Engineer: The target is a STAS/SEC14 domain-containing protein from Hymenobacteraceae, possibly just one domain of it, and the binder is an 87-residue minibinder.

Target sequence: MQKKELKKANGDVYFEAERLPDNSYILINWIGTQTLESVVMGGNHVLAMLREKPCIAVINSNQELVGPWDVAVNYLANKWAPAAHALGLKYFAHIISPGIFGQRSFEQFEKSVLVPLTVKQFEGKPEAERWLSEQESINTL

Starting design: NNPLQRAVSRAYRERLKELMREHGVERGGGDSPETDAKILELEAEAMREVVLEYAPDATPGFVQSYLDISEHRAEEFLAELRAAAAQ

Computed backbone of the complex, before any changes:
């Protein structure tokens, strides 16, 4: 599986996405500051990955993200999340940004999602992976 | 065209993490208003250090992409920073 990178006009990578070999989740990494356009481009790429092969979970990392992304909350909550859910996504494991503004953006997103997508935040990838493995065990029953 | 922007964002993130460790501040999402206020202070400090080292020509818009503040406050931030650096 190849990692997909998206770049700003100046060559800076702002988005990475990679499906795990066992398809247990798609890892999404946002890097630096974001705009509405950058989030839409990255979000649409993840939807394309889900259309190609359904995946039950994403780990959405903001560990390398800085600054707010409030401008993209409406797109993510009202367009991206319903589309992803219709494609089979059930779990959205969010790794928080170190800064307050990214956290505020995530809180707005979490409160705005109206589809039965299970959204939870974590401080790091090990915690998110642990949570997903617990969900997989429950769902096999 | 300019890899400086990613380097600036990385430096800011790493400096903020250092400041949080130094002040014993942990982020757990939805923490107290006092913790949020402290993190905002540290974000401003990290941005001051990063602008001086990496982006001395930063615009108010550049600062706004990291800090959720008005253009007027971003102008004041840069003016104060540059005035202090000139002394």
């Amino acid at each position: 599986m190849q990692k997909k990178e998206l770049k700003k006009a100046n060559g800076d990578v702002y988005f990475e996405a990679e499906r795990l070999p066992d398809n247990s989740y798609i890892l999404i990494n946002w890097i630096g500051t974001q705009t509405l356009e950058s989030v839409v481009m990255g979000g649409n790429h993840v939807l394309a990955m889900l259309r190609e092969k359904p995946c039950i979970a994403v780990i959405n990392s903001n560990q390398e993200l800085v600054g707010p992304w409030d401008v993209a909350v409406n797109y993510l909550a009202n367009k991206w999340a319903p589309a992803a859910h219709a494609l089979g996504l059930k779990y959205f494991a969010h790794i928080i940004s170190p800064g307050i503004f990214g956290q505020r953006s995530f809180e707005q997103f979490e409160k705005s999602v109206l589809v039965p997508l299970t959204v939870k935040q974590f401080e790091g990838k090990p915690e998110a992976e642990r949570w997903l493995s617990e969900q997989e065990s429950i769902n096999t029953l | 065209n300019n890899p400086l922007q990613r380097a600036v964002s990385r430096a800011y993130r790493e400096r903020l993490k250092e400041l949080m460790r130094e002040h014993g501040v942990e982020r757990g999402g939805g923490d107290s208003p006092e913790t949020d206020a402290k993190i905002l202070e540290l974000e401003a400090e990290a941005m001051r250090e990063v602008v001086l080292e990496y982006a001395p020509d930063a615009t108010p818009g550049f600062v706004q992409s990291y800090l959720d503040i008005s253009e007027h406050r971003a102008e004041e931030f840069l003016a104060e920073l540059r005035a202090a650096a000139a002394q």

How does the binder sit?

Analyst: Every structure and binding outcome here comes from computation, with no experiment behind it. The binder's N1 meets target N10. On its first helix, R6 rests on target I31, and R13 on target Q63 and P98. Loop residue R27 hydrogen-bonds to the target's P98 backbone. From the second helix, D36 and E43 engage target I100, while L40 lies against target F101. Farther along, binder S65, Y66 and D68 meet target T33, V66 and F101, respectively.

Engineer: What does R27T do?

Analyst: It is predicted to destabilize the complex. Arginine reaches from the loop to the target's P98 backbone, whereas the threonine variant has no reliable pose. A short polar side chain may lose that hydrogen bond and offer little in return.

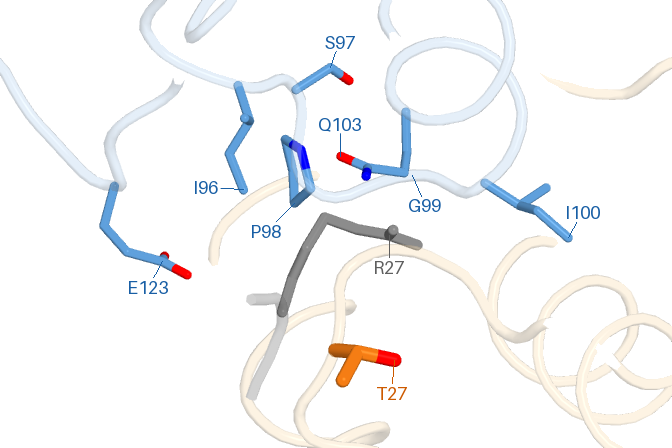
Binder R27T near target I96, P98 and Q103, with the old side chain gray, the new one orange and target residues blue. Here and below, any dashes link polar atoms that lie close in one sampled model; the discussion ignores those that don't recur across predictions.

Engineer: And D68E?

Analyst: It scores about level with the starting design, which remains the current lead. Either acid rests against target F101, so this loop position seems to tolerate the extra length. Binder N2 also gains a hydrogen bond to the target's V13 backbone, with no net benefit.

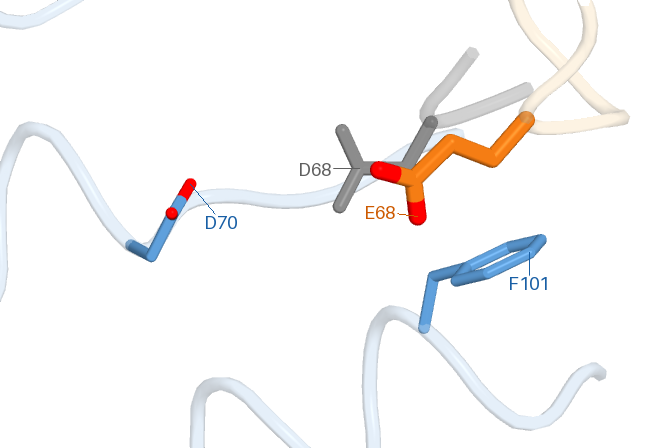
Binder D68E with target D70 and F101.

Engineer: What about Q5L with R27Q?

Analyst: The pair is computed to be unfavorable, and its placement is uncertain. Q5, on the first helix, only grazes target D12 in the lead. Glutamine may not reproduce R27's backbone hydrogen bond, but either mutation could be responsible.

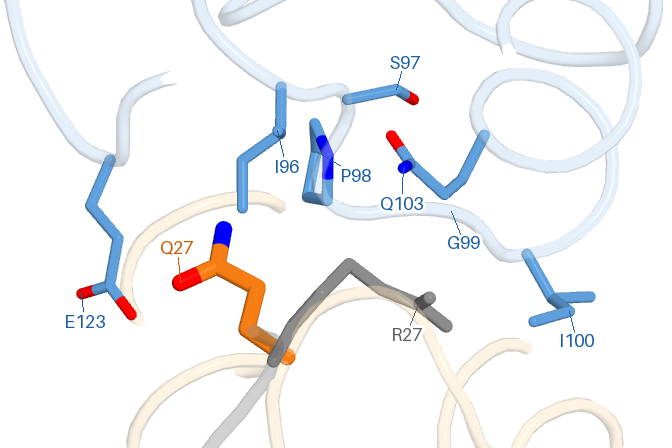
Binder R27Q near target I96, P98 and Q103.

Engineer: How do Q5N and Y66Q fare?

Analyst: They score far below the current lead, with no dependable pose. Binder Y66, on the third helix, normally lies against target V66. Glutamine plausibly covers that nonpolar side chain less well than a ring does, though Q5 is shortened at the same time.

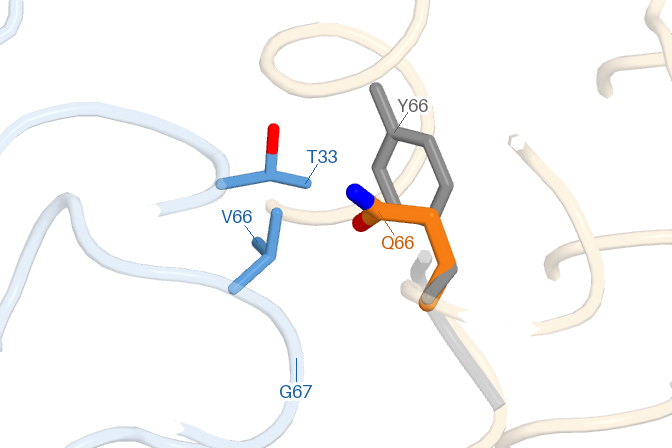
Binder Y66Q, laid onto the earlier design's pose, with target T33, V66 and G67.

Engineer: What happens with S9A and L40A?

Analyst: They are predicted to stabilize the complex, and this variant becomes the current lead. On the first helix, S9 only brushes target G32 and V66, while A9 nestles against target E64. A40 gives up leucine's contact with target F101, and binder N2 gains a hydrogen bond to the target's V13 backbone. Alanine favors helices and may fit closely at position 9, but the credit belongs to the pair.

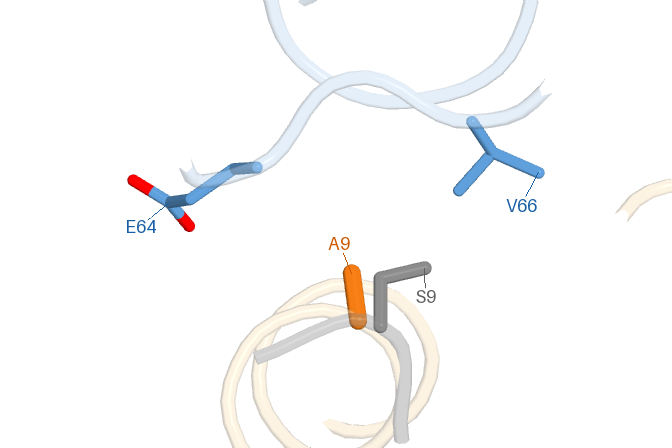
Binder S9A with target E64 and V66, the old binder laid onto the new pose.

Engineer: Suppose we add E43V and L67M.

Analyst: That is computed to be strongly unfavorable, leaving no convincing pose. In the lead, E43 lies against target G99 and I100 and hydrogen-bonds to the I100 backbone, which a valine side chain cannot do. Binder L67, in a loop, hardly reaches target F101, so E43V is the likelier cause.

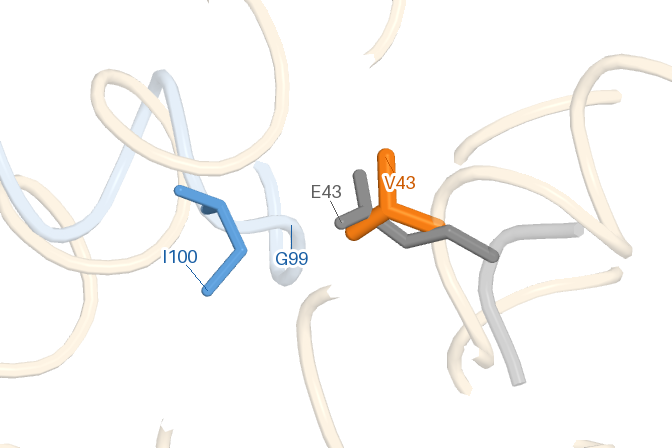
Binder E43V, laid onto the earlier design's pose, with target G99 and I100.

Engineer: And S65V with Y66M, on the third helix?

Analyst: This variant scores below the current lead. The backbone hydrogen bond between binder S65 and target G67 disappears, and methionine only skims target T33 where tyrosine covered target V66. The binder shifts, bringing its Y12 onto target V66 but pulling its N2 from target D12 and V13, and its R13 from target Q63. The new contacts apparently fail to compensate.

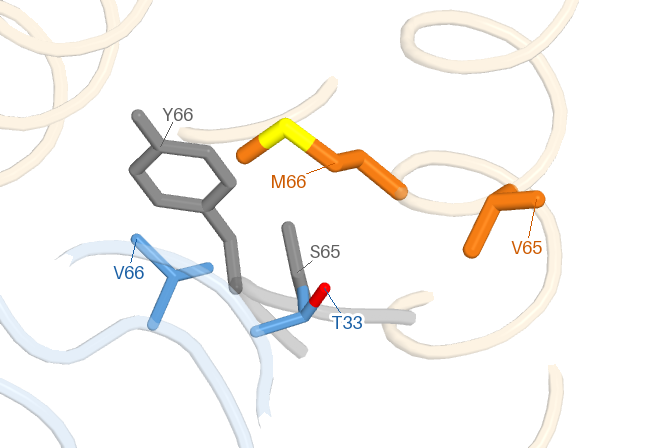
Binder S65V and Y66M with target T33 and V66, the old binder laid onto the new pose.

Engineer: What do Q5A and A9S give?

Analyst: They are predicted to destabilize the complex severely, and no clear pose emerges. Restoring serine may disturb A9's fit against target E64, while Q5A removes light contacts with target D12 and I31 through T33. Their effects cannot be separated.

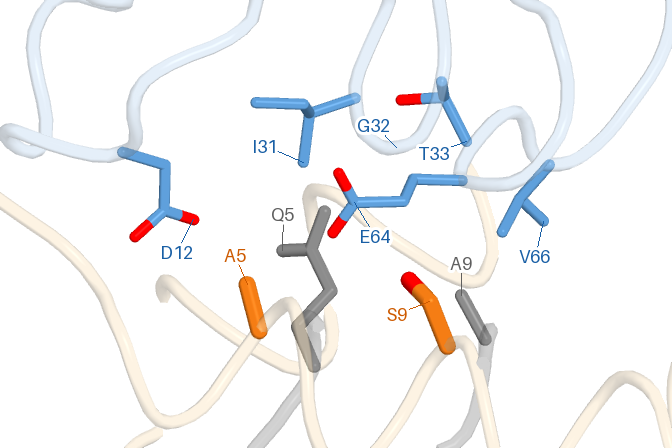
Binder A9S and Q5A near target D12, I31, T33 and E64.

Engineer: How about E43V with Y66L?

Analyst: The combination scores far below the current lead and has no trustworthy pose. It removes both the glutamate that bonds to the target's I100 backbone and the ring on target V66. Both variants containing E43V fare badly, which suggests that hydrogen bond matters, though neither isolates it.

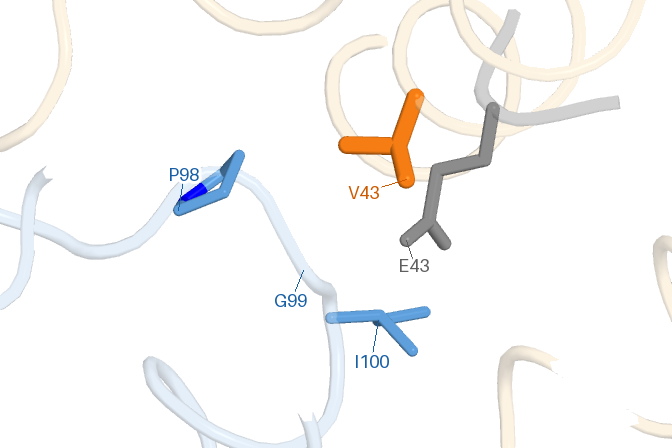
Binder E43V with target P98, G99 and I100.

Engineer: What does G29P do?

Analyst: It is computed to be roughly neutral and is not kept. Neither residue makes lasting contact with the target, and this spot in the loop appears to accept proline's rigidity.

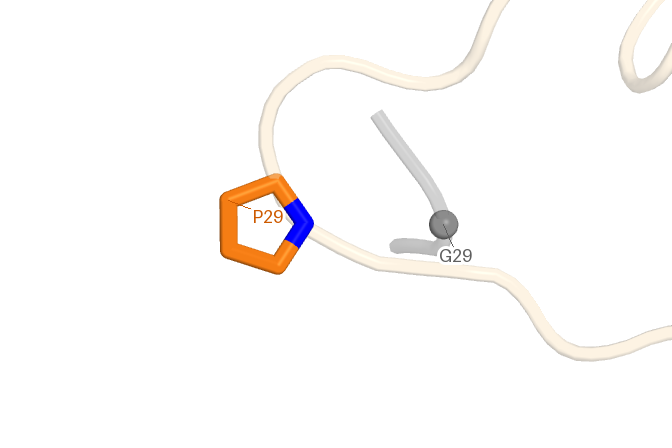
Binder G29P, the old binder laid onto the new pose, with no target residue close enough to draw.

Engineer: What about L16S, R27Y and L67Y together?

Analyst: They are computed to be highly unfavorable, with the binding mode unresolved. Serine removes the first helix's leucine from target P98, and tyrosine replaces R27, which in this lead hydrogen-bonds to target Q103. L67Y adds bulk near target F101. Lost nonpolar cover on P98 is one plausible cause.

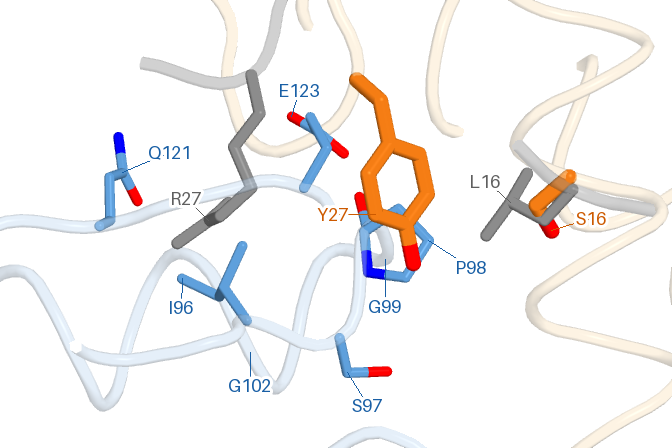
Binder R27Y and L16S, laid onto the earlier design's pose, near target I96, P98 and E123.

Engineer: And N1G, R10D and M20K?

Analyst: This variant scores far below the current lead and finds no settled pose. R10, on the first helix, forms a salt bridge with target E64, so aspartate probably turns attraction into repulsion. Binder N1 and M20 only graze target D12 and P98, respectively, although their mutations may contribute.

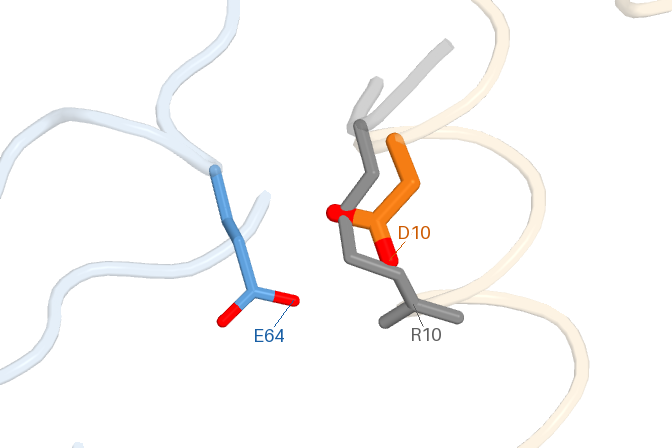
Binder R10D with target E64.

Engineer: What happens with R27L?

Analyst: It is predicted to stabilize the complex and becomes the current lead. The loop trades arginine's hydrogen bond to target Q103 for leucine's packing against target I96 and E123. This mutation comes alone, so the gain is its own. Nonpolar contact with I96 seems worth more than the hydrogen bond, and the earlier polar threonine and glutamine would supply it poorly.

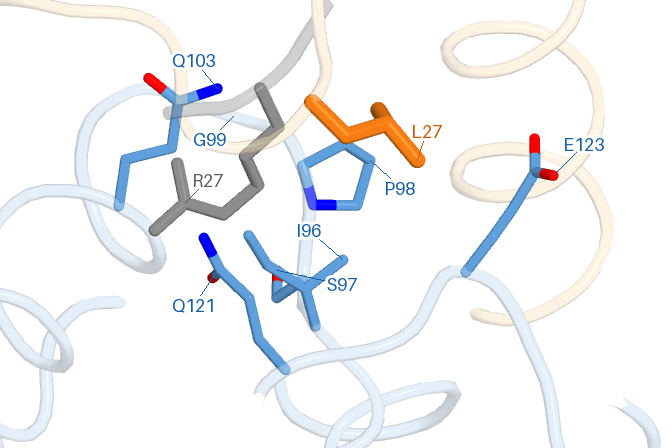
Binder R27L near target I96, Q103 and E123.

Engineer: How do Q5A and E26K fare?

Analyst: They are predicted to destabilize the complex greatly. A5 settles onto target D12, while loop position 26 stays off the target with either charge. The pose shifts: binder R6 and R10 lose their packing on target E64, binder K17 leaves target P98, and R6 approaches the like-charged target K3. Those changes may explain the drop, but the contacts don't reveal which mutation triggers them.

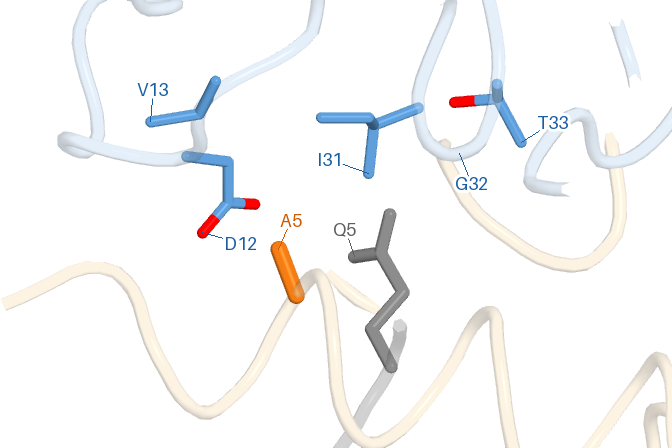
Binder Q5A near target D12, I31 and T33.

Engineer: What about K17L, L27V and G61E?

Analyst: Together they score above the current lead and replace it. On the first helix, L17 keeps lysine's packing on target P98 and E123 but loses its hydrogen bond to the E123 backbone. V27 lies against target I96 and P98, and binder R13 gains a hydrogen bond to the I96 backbone. Position 61, on the third helix, stays off the target. Better nonpolar cover around P98 is a reasonable explanation, though no mutation is isolated.

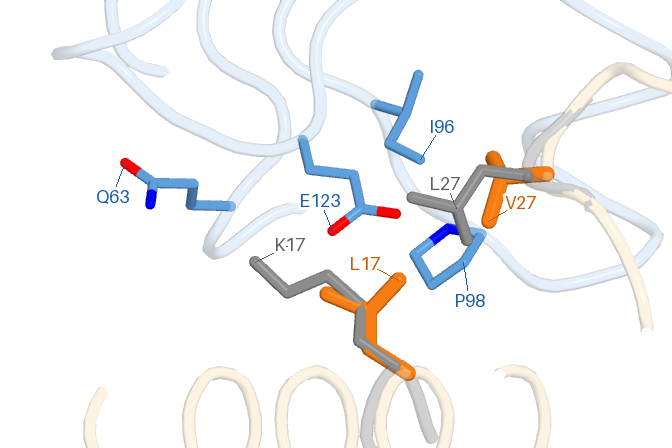
Binder L27V and K17L with target Q63, I96, P98 and E123.

Engineer: And N2I, L16M and I39L?

Analyst: They are computed to be very unfavorable. Near the binder's N-terminus, I2 loses asparagine's contact with target D12 and its hydrogen bond to the V13 backbone. M16 still meets target P98, but L39, on the second helix, scarcely reaches target I100, which I39 rested against. Binder D36 also leaves I100, and binder R6 and V27 lose packing, so the damage looks widespread.

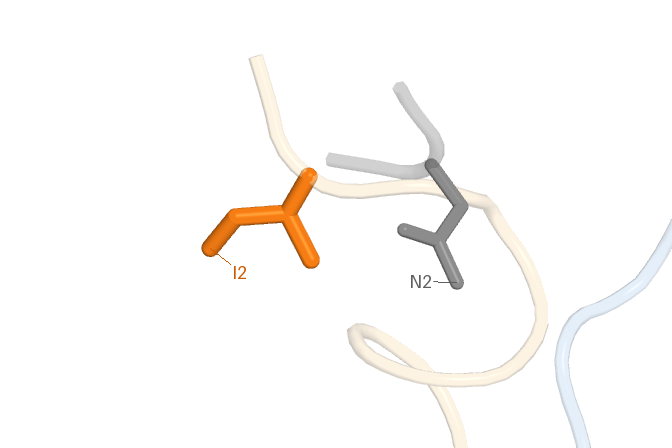
Binder N2I, the old binder laid onto the new pose, with no target residue close enough to draw.

Engineer: What do A40M and L67F do?

Analyst: The pair scores below the current lead. M40 only brushes target I100, and F67 grazes target V66 instead of F101. Binder S65 and Y66 lose their hold on target G67 and V66, while binder D68 moves from target F101 to T33 and G67. The added bulk seems to displace useful contacts.

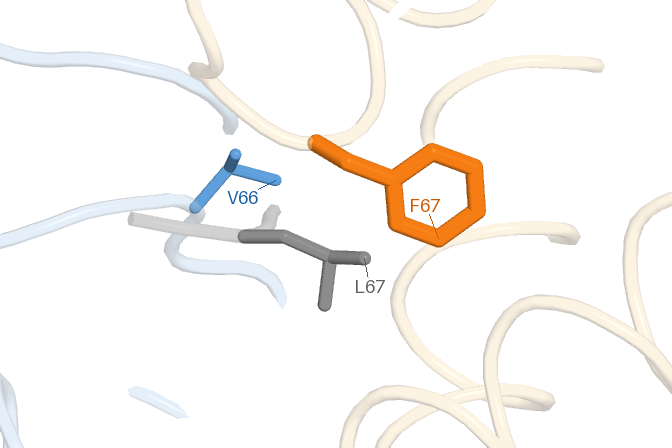
Binder L67F with target V66, the old binder laid onto the new pose.

Engineer: What about G28Y?

Analyst: It is predicted to leave stability about unchanged and is not kept. Glycine in this loop hardly meets the target, whereas tyrosine lies against target I96 and Q121 through E123 and hydrogen-bonds to the E123 backbone. Binder V27 moves from target P98 toward E123, which may offset the gain, but the contacts don't fully explain the tie.

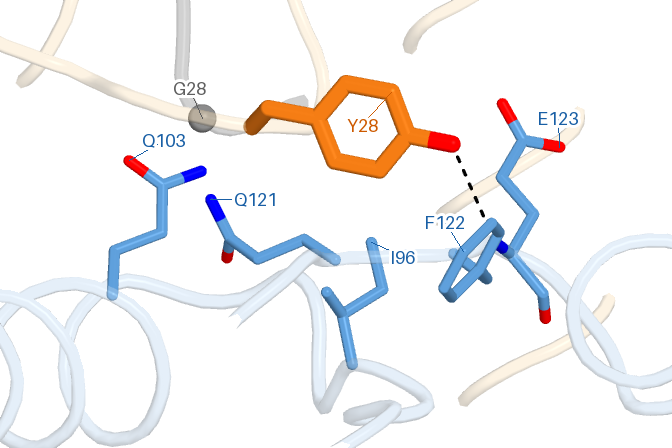
Binder G28Y with target I96, Q121, F122 and E123.

Engineer: Which design is best overall?

Analyst: The one carrying S9A, K17L, R27V, L40A and G61E. It scores far above the start, with a confidently predicted interface.

Final design: NNPLQRAVARAYRERLLELMREHGVEVGGGDSPETDAKIAELEAEAMREVVLEYAPDATPEFVQSYLDISEHRAEEFLAELRAAAAQ

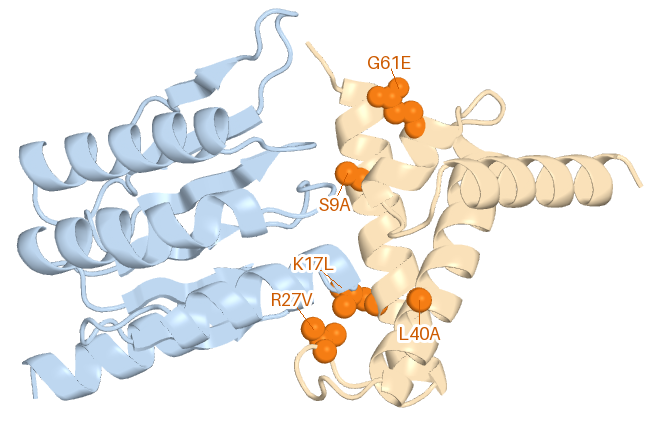
The final complex, with the target pale blue, the binder pale orange and side chains that differ from the start as orange spheres.

Engineer: So what does this target want from a binder?

Analyst: The predictions favor aliphatic side chains around target I96 and P98, from binder L16, L17 and leucine or valine at 27, where the evidence is most direct. They favor positive charge facing the target's acids: binder R6 toward E16 and E64, R10 toward E64, and R21 toward E123, with a small A9 against E64. Binder N2, R13, E43 and S65 hydrogen-bond to the target's backbone, while binder I39 covers target I100, Y66 covers target V66, and D68 pairs with target R104.

They disfavor an acid at binder position 10, short polar residues at 27, added bulk at 40 and 67 together, and replacing N2, Q5, E43 or Y66, although most of those warnings rest on combined mutations. Extra contact alone, as with G28Y, need not improve predicted binding.